The target is a Bacillales protein that negatively regulates the genes of the defective prophage PBSX: MLSKRLKMLRGNKRQEDVAKEIGVSRATYGHYEIGRTEPDNETLKKLADYYHVSTDYLLGRTNDEKPIHVAFSHGSDPLTKEEEEFLERQLEEFRSWRKKFAQKSSETEN

The starting design was an 88-residue minibinder: SSTVRSILQVAYPFADPGSTREDVKQKMRRVLGLPDDERKVELLLAVLEKNRGLMEAKVEKNGNPLLIFKSKAAFRRIMRELMLVLAQ

Predicted complex (target, then binder):
């Protein structure tokens, strides 16, 4: 799991550039990506910080890359579960609405 | 995971001055399931750029990323606009 997620997170970056940022050799970083060697705890934390993910995500304990906490400048509390569920319902309604209008737009297109 | 959580995972690095435009685009492709939809990626970036002054990325004492919005109204408007792009 770790090796697959590291390779996906690196994307188009060079292994050498990632290795330099986290303080290991390119060869050592390459071994992490093929599963030959596992990083120690300090290196794992550097990888998580570099890629903006949690160590739990790298270790496969979750599919969420990193939880982001929300606050408001005017003293508002973080989002509640109820507020998140409200926004999810609104998105589902918008998706249904957009699908309906997209079909109408296709029918009238020139 | 929820669409709001997925959007926040993209909006936070956008607001973080340490992240590049390409880093944000790659995260959009991965987290929002848009590997080959460059038009939608650019539209999402345009929404984020329009609203840059309403968001601020911070790190809490415990190391957790924190995205601060100017107000609940700004948050709702930004989320709605991003969700409309995703729904296209």
């Amino acid at each position: 799991m770790l090796s697959k997620r590291l390779k996906m997170l690196r994307g188009n970056k060079r292994q050498e550039d990632v290795a330099k940022e986290i303080g290991v050799s390119r060869a050592t970083y390459g071994h992490y990506e093929i599963g030959r060697t596992e990083p120690d705890n300090e290196t794992l934390k550097k990888l998580a910080d570099y890629y903006h993910v949690s160590t739990d995500y790298l270790l496969g304990r979750t599919n969420d890359e990193k939880p982001i906490h929300v606050a408001f400048s005017h003293g508002s509390d973080p989002l509640t579960k109820e507020e998140e569920e409200f926004l999810e319902r609104q998105l589902e309604e918008f998706r249904s609405w957009r699908k309906k209008f997209a079909q109408k737009s296709s029918e009238t297109e020139n | 995971s929820s669409t709001v959580r997925s959007i926040l995972q993209v909006a936070y690095p956008f607001a973080d001055p340490g992240s590049t435009r390409e880093d944000v685009k790659q995260k959009m492709r991965r987290v929002l399931g848009l590997p080959d939809d460059e038009r939608k990626v650019e539209l999402l970036l345009a929404v984020l750029e329009k609203n840059r002054g309403l968001m601020e990325a911070k790190v809490e004492k415990n190391g957790n990323p924190l995205l601060i919005f100017k107000s609940k109204a700004a948050f709702r408007r930004i989320m709605r606009e991003l969700m409309l792009v995703l729904a296209q």

The site centered on the target's strand from His69 to Phe72, which paired with the binder's second strand. Binder helices covered a neighboring target helix bearing Leu87, Leu91 and Phe94, and reached a more polar patch around target His52 and Glu65. All structures and outcomes here are model predictions, untested by experiment. Each step changed the best binder so far, called the parent.

## Step 1: Leu8, Ile68, Lys70

Phenylalanine in place of Leu8, leucine in place of Ile68 and glutamate in place of Lys70 seemed to help predicted binding. In the first helix, Phe8 kept leucine's contacts with target Ile68 and Val70 and also reached Leu79 and Glu84, plausibly filling that surface better. Binder Leu68 traded target Ser73 for Phe72, while Glu70 preserved a backbone hydrogen bond to target His74. All three were carried forward, with no way to divide the credit.

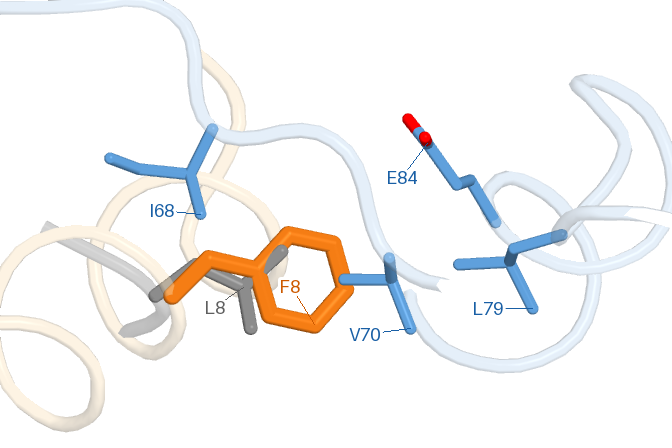
Phenylalanine in place of Leu8 beside target Ile68, Val70, Leu79 and Glu84, with the old side chain gray, the new orange and the target's residues blue. Here and below, any dashes link polar atoms that lie close in one sampled model; the description keeps to bonds found in a majority of the models.

## Step 2: Val4

Alanine in place of Val4 was predicted to be unfavorable. Valine had rested against target Leu87 and Glu88; alanine touched Leu91 instead. Nearby hydrogen bonds to target Glu88 and a salt bridge to Glu84 vanished, suggesting that valine's bulk positioned the start of the first helix. Val4 stayed.

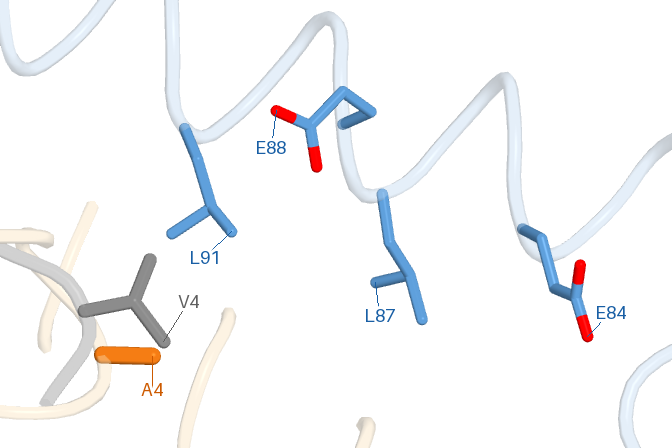
Alanine in place of Val4, with target Glu84, Leu87, Glu88 and Leu91.

## Step 3: Phe75

For histidine in place of Phe75, the computed verdict was strongly unfavorable. From the fourth helix, phenylalanine had nestled among target Val70, Phe72, Leu79 and Leu87. The variant could not be placed reliably and was discarded; a smaller, polar ring probably suited this greasy pocket poorly.

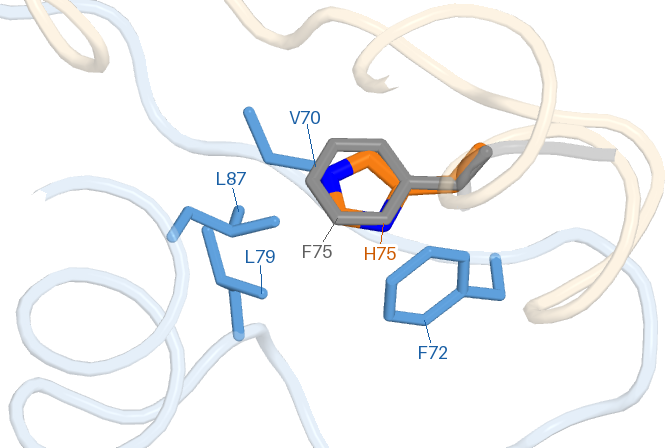
Histidine in place of Phe75, overlaid on the parent's pose, with target Val70, Phe72, Leu79 and Leu87.

## Step 4: Arg5, Pro65, Glu70, Leu86

With leucine in place of Arg5, methionine in place of Pro65, aspartate in place of Glu70 and tyrosine in place of Leu86, modeled engagement faded sharply. Arg5 had formed salt bridges with target Asp64 and Glu84, and Pro65, on the pairing strand, had fitted against target Lys66 and Ile68. Either loss might have mattered, but without a trustworthy bound structure the cause remained open. The parent stood.

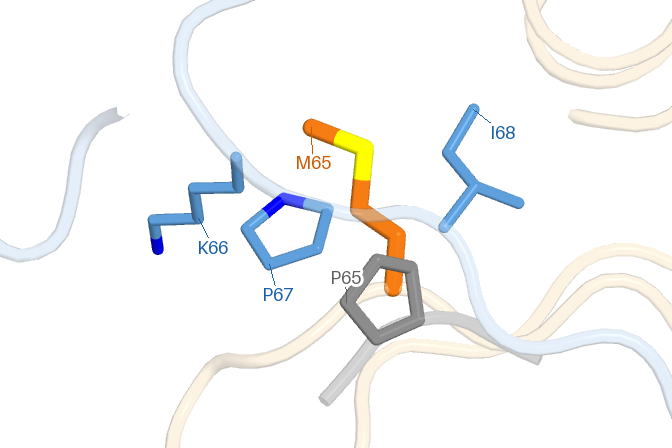
Methionine in place of Pro65, with target Lys66, Pro67 and Ile68.

## Step 5: Leu86

Given tryptophan in place of Leu86, predicted binding dropped. This fourth-helix leucine had only grazed target Arg95, whereas tryptophan lay against both Leu91 and Arg95, and polar contacts appeared elsewhere. Those gains did not explain the decline. Leu86 was retained.

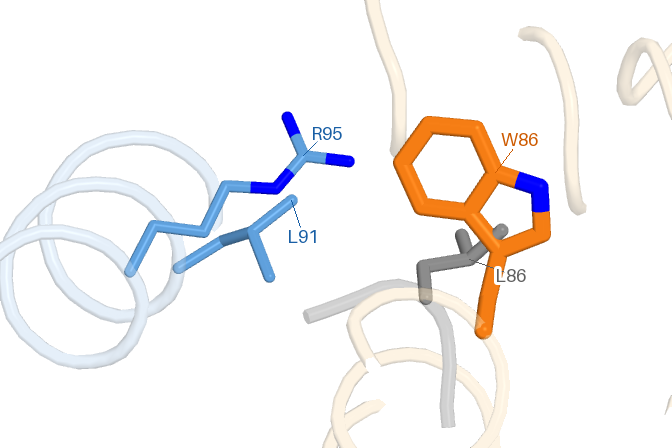
Tryptophan in place of Leu86, with target Leu91 and Arg95.

## Step 6: Pro13, Leu68, Phe69

With threonine in place of Pro13, lysine in place of Leu68 and tyrosine in place of Phe69, the target was predicted to be engaged far better than by the parent. On the strand, Lys68 lay along target Phe72 and Ser73 rather than Ala71 and Phe72. Tyr69 preserved the packing against target Val70 and Phe72, along with the backbone pairing. Position 13 made no lasting contact either way, though removing proline may have steadied the first helix. Elsewhere, binder Asp23 gained a hydrogen bond to target His52. These modest shifts did not clearly account for so large a gain. This became the parent.

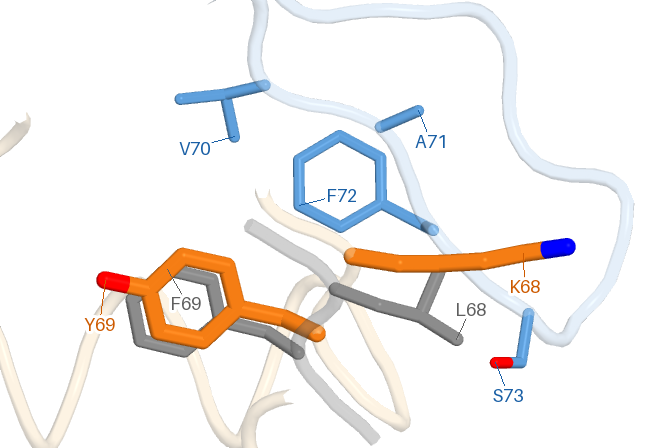
Tyrosine in place of Phe69 and lysine in place of Leu68, with target Val70, Ala71, Phe72 and Ser73.

## Step 7: Phe8, Leu66, Glu70, Lys72

Asparagine in place of Phe8, methionine in place of Leu66, threonine in place of Glu70 and serine in place of Lys72 seemed to hurt modeled binding. Asn8 reached only target Ile68, and Ser72 lacked lysine's salt bridge to target Glu83. Met66 and Thr70 kept their predecessors' partners, making the lost ring and charge the likelier causes. None was kept.

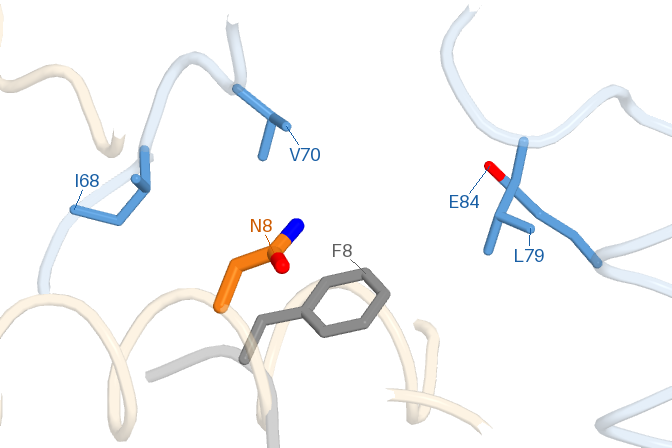
Asparagine in place of Phe8, with target Ile68, Val70, Leu79 and Glu84.

## Step 8: Gly18, Lys27, Gln88

Lysine in place of Gly18, glutamate in place of Lys27 and leucine in place of Gln88 were computed to be highly unfavorable. In the second helix, Lys27 had bonded to the backbone of target His52 and paired with Glu65. Glutamate did neither, plausibly repelled by that acidic partner. Binder Asp23 also let go of target His52, and Lys18 found no lasting partner. Although binder Leu88 gained a backbone hydrogen bond to target Arg98, the set was dropped.

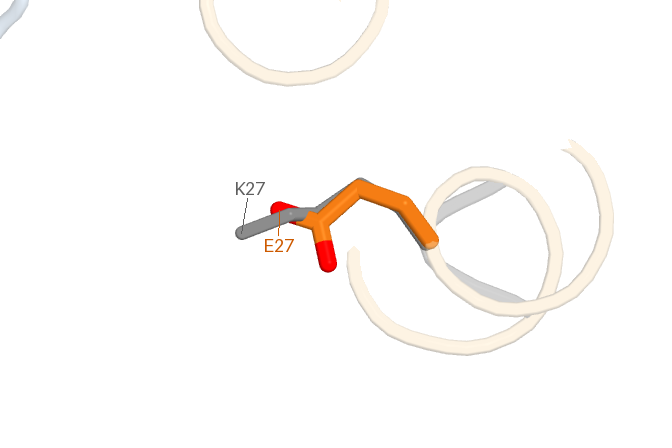
Glutamate in place of Lys27, with the parent overlaid on the new pose and no target residue near enough to draw.

## Step 9: Arg5

For glutamine in place of Arg5, the predicted verdict was unfavorable. Glutamine hydrogen-bonded to target Glu84 and the Ile68 backbone but gave up the salt bridge to Asp64. Neutral bonds apparently could not replace the charge pair, and Arg5 stayed.

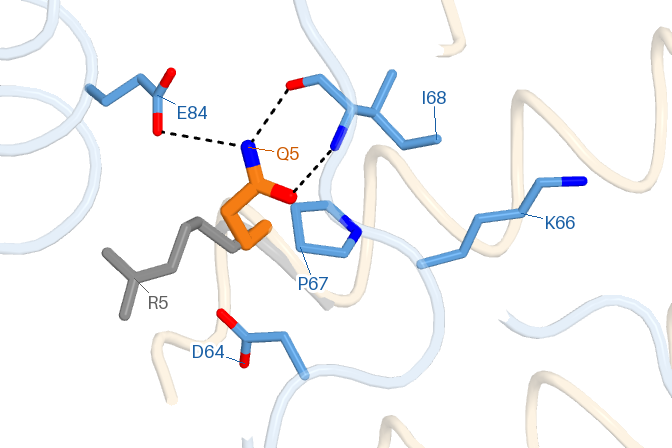
Glutamine in place of Arg5, with target Asp64, Ile68 and Glu84.

## Step 10: Gln9

With aspartate in place of Gln9, modeled engagement intensified. This first-helix position still touched target Lys66 and now also hydrogen-bonded to its backbone, while binder Tyr12 gained contact with the same lysine. Together with new bonds to target Asp64 and His69, this apparently outweighed the like charge of nearby target Glu65. Asp9 was carried forward.

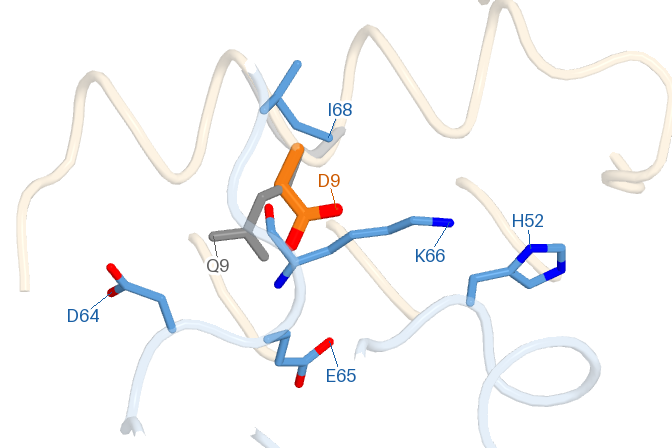
Aspartate in place of Gln9, with target Asp64, Glu65 and Lys66.

## Step 11: Arg5, Tyr12, Arg80

Given tyrosine in place of Arg5, leucine in place of Tyr12 and isoleucine in place of Arg80, expected binding fell steeply. Tyr5 touched target Asp64 and Ile68 and bonded to the Lys66 backbone, but offered no salt bridge. Binder Leu12 and Asp9 lost hold of target Lys66, and Ile80 lost arginine's faint contact with target Phe94. Disruption along the first helix seemed the likeliest cause, and the parent remained.

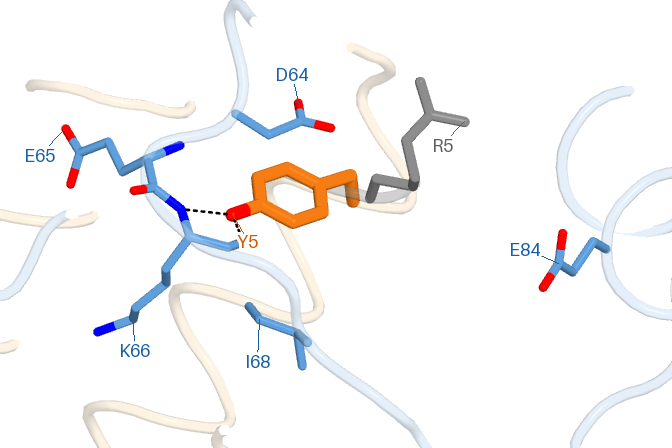
Tyrosine in place of Arg5, with target Asp64, Lys66 and Ile68.

## Step 12: Thr3, Ser19, Arg30

With asparagine in place of Thr3, glutamine in place of Ser19 and valine in place of Arg30, the target was engaged far worse in the model than by the parent. Thr3 had contacted target Glu88 and Leu91, and loop residue Ser19 had hydrogen-bonded to target His52. From the second helix, Arg30 had lain against target Met8 and Leu9 while pairing with Glu65, a double role that short, uncharged valine was unlikely to fill. No dependable pose emerged to settle the cause, and nothing was kept.

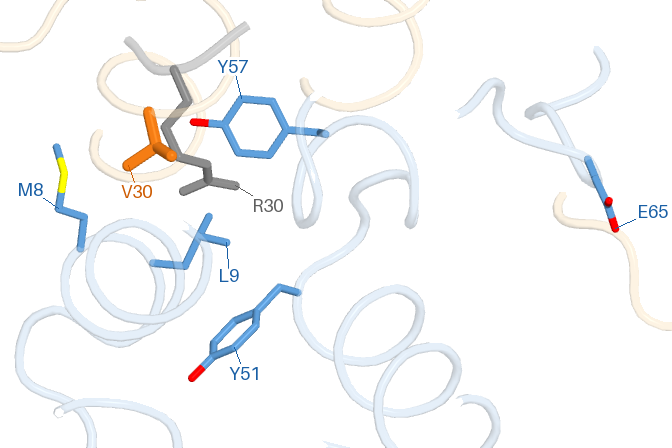
Valine in place of Arg30, with target Met8, Leu9 and Glu65.

## Step 13: Arg30, Leu66, Arg76

Tyrosine in place of Arg30, arginine in place of Leu66 and lysine in place of Arg76 seemed to hurt predicted binding badly. Tyr30 abandoned arginine's partners for target Tyr57, Arg66 kept target Ala71 but lost His69, and position 76 still had no steady partner. Binder Arg5 also parted from target Asp64. The rejected set again hinted that Arg30 mattered, without isolating it.

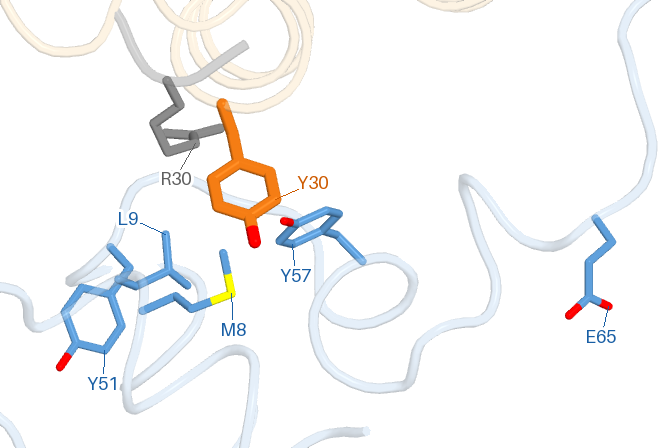
Tyrosine in place of Arg30, with target Met8, Leu9, Tyr57 and Glu65.

## Step 14: Gly18

Lysine in place of Gly18 had essentially no predicted effect. The loop glycine had merely brushed target His52, and lysine made no lasting contact, so little was probably at stake. It was not adopted here, but the result pointed suspicion in step 8 toward the other changes, especially Glu27.

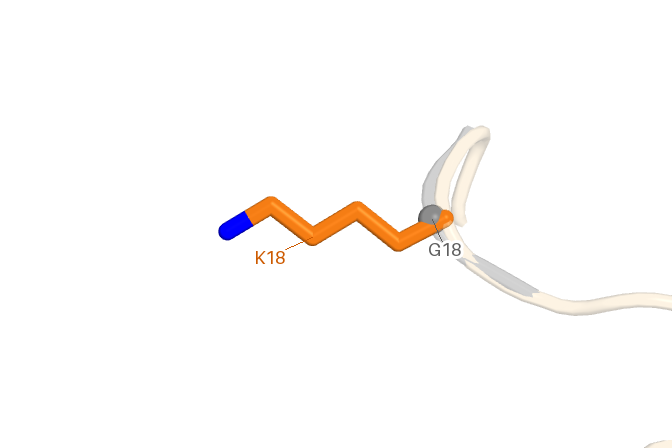
Lysine in place of Gly18, with no target residue close enough to show.

## Step 15: Arg5, Asp9, Asp16

For glutamine in place of both Arg5 and Asp9, plus asparagine in place of Asp16, the computed verdict was strongly unfavorable. Gln5 again forfeited the salt bridge to target Asp64, and Gln9 left target Lys66 for Ile68. Target His52 lost both binder Asp23 and its glancing contact with position 16. Each glutamine had already fared worse in a single-change comparison, so their costs may have accumulated. The parent was retained.

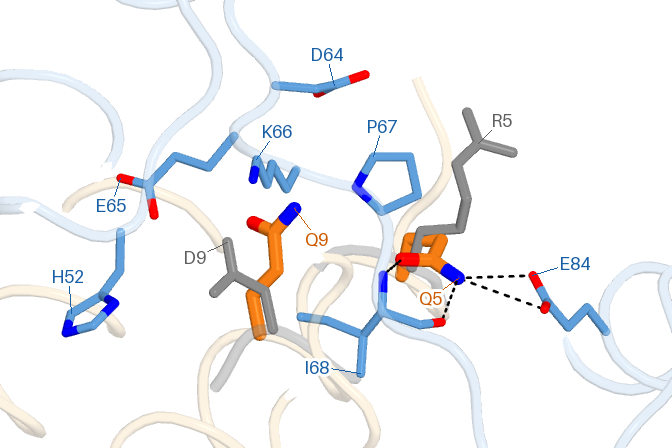
Glutamine in place of Asp9 and Arg5, with target His52, Asp64, Lys66, Ile68 and Glu84.

## Step 16: Gly18, Leu43, Val47, Ser71

With lysine in place of Gly18, arginine in place of Leu43, isoleucine in place of Val47 and threonine in place of Ser71, predicted engagement strengthened. In the loop after the strand, serine had skimmed target Phe72, whereas threonine, with its extra methyl group, settled against His74. Binder Lys72 and Arg80 gained contacts with target Ser76 and Phe94, respectively. Lys18 and the third-helix residues Arg43 and Ile47 had no steady target partners, but indirect effects could not be excluded. All four were kept.

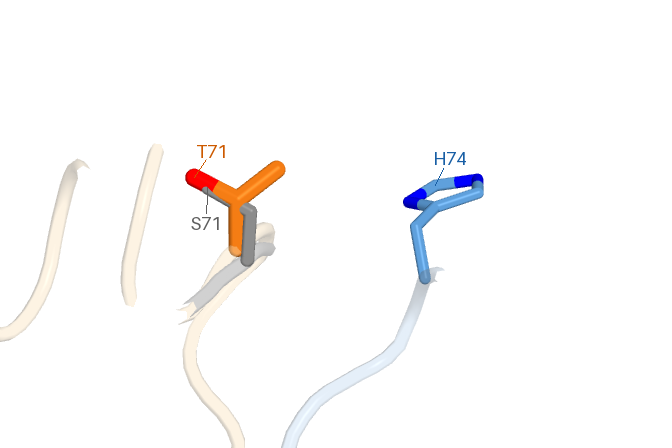
Threonine in place of Ser71, with target His74.

## The resulting design

Step 16 gave the best design, predicted to bind far better than the start, with a confidently modeled interface: SSTVRSIFDVAYTFADPKSTREDVKQKMRRVLGLPDDERKVERLLAILEKNRGLMEAKVEKNGNPLLKYETKAAFRRIMRELMLVLAQ

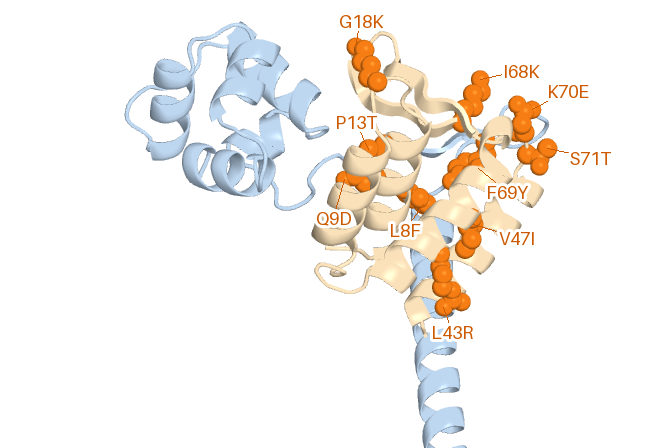
The whole final complex, with the target pale blue, the binder pale orange and side chains that differ from the start as orange spheres.

The predictions favor a binder whose residues 65 to 70 pair through their backbone with the target from His69 to His74, with aromatic rings at binder positions 8, 69 and 75 gathered around target Val70. Binder Val4, Met83 and Leu84 supply nonpolar cover for the target helix bearing Leu87, Leu91 and Phe94.

Around that core, they favor long, positive side chains facing the target's acids: binder Arg5 toward Asp64, Lys27 and Arg30 toward Glu65, and Lys72 toward Glu83, though only Arg5 was tested alone. Binder position 9 prefers aspartate to glutamine beside the backbone of target Lys66.

They argue against shrinking binder Val4, putting small polar residues in the aromatic core, or removing or reversing those positive charges. They also caution against adding bulk just to gain contacts, since tryptophan at binder position 86 touched more of the target and still fared worse.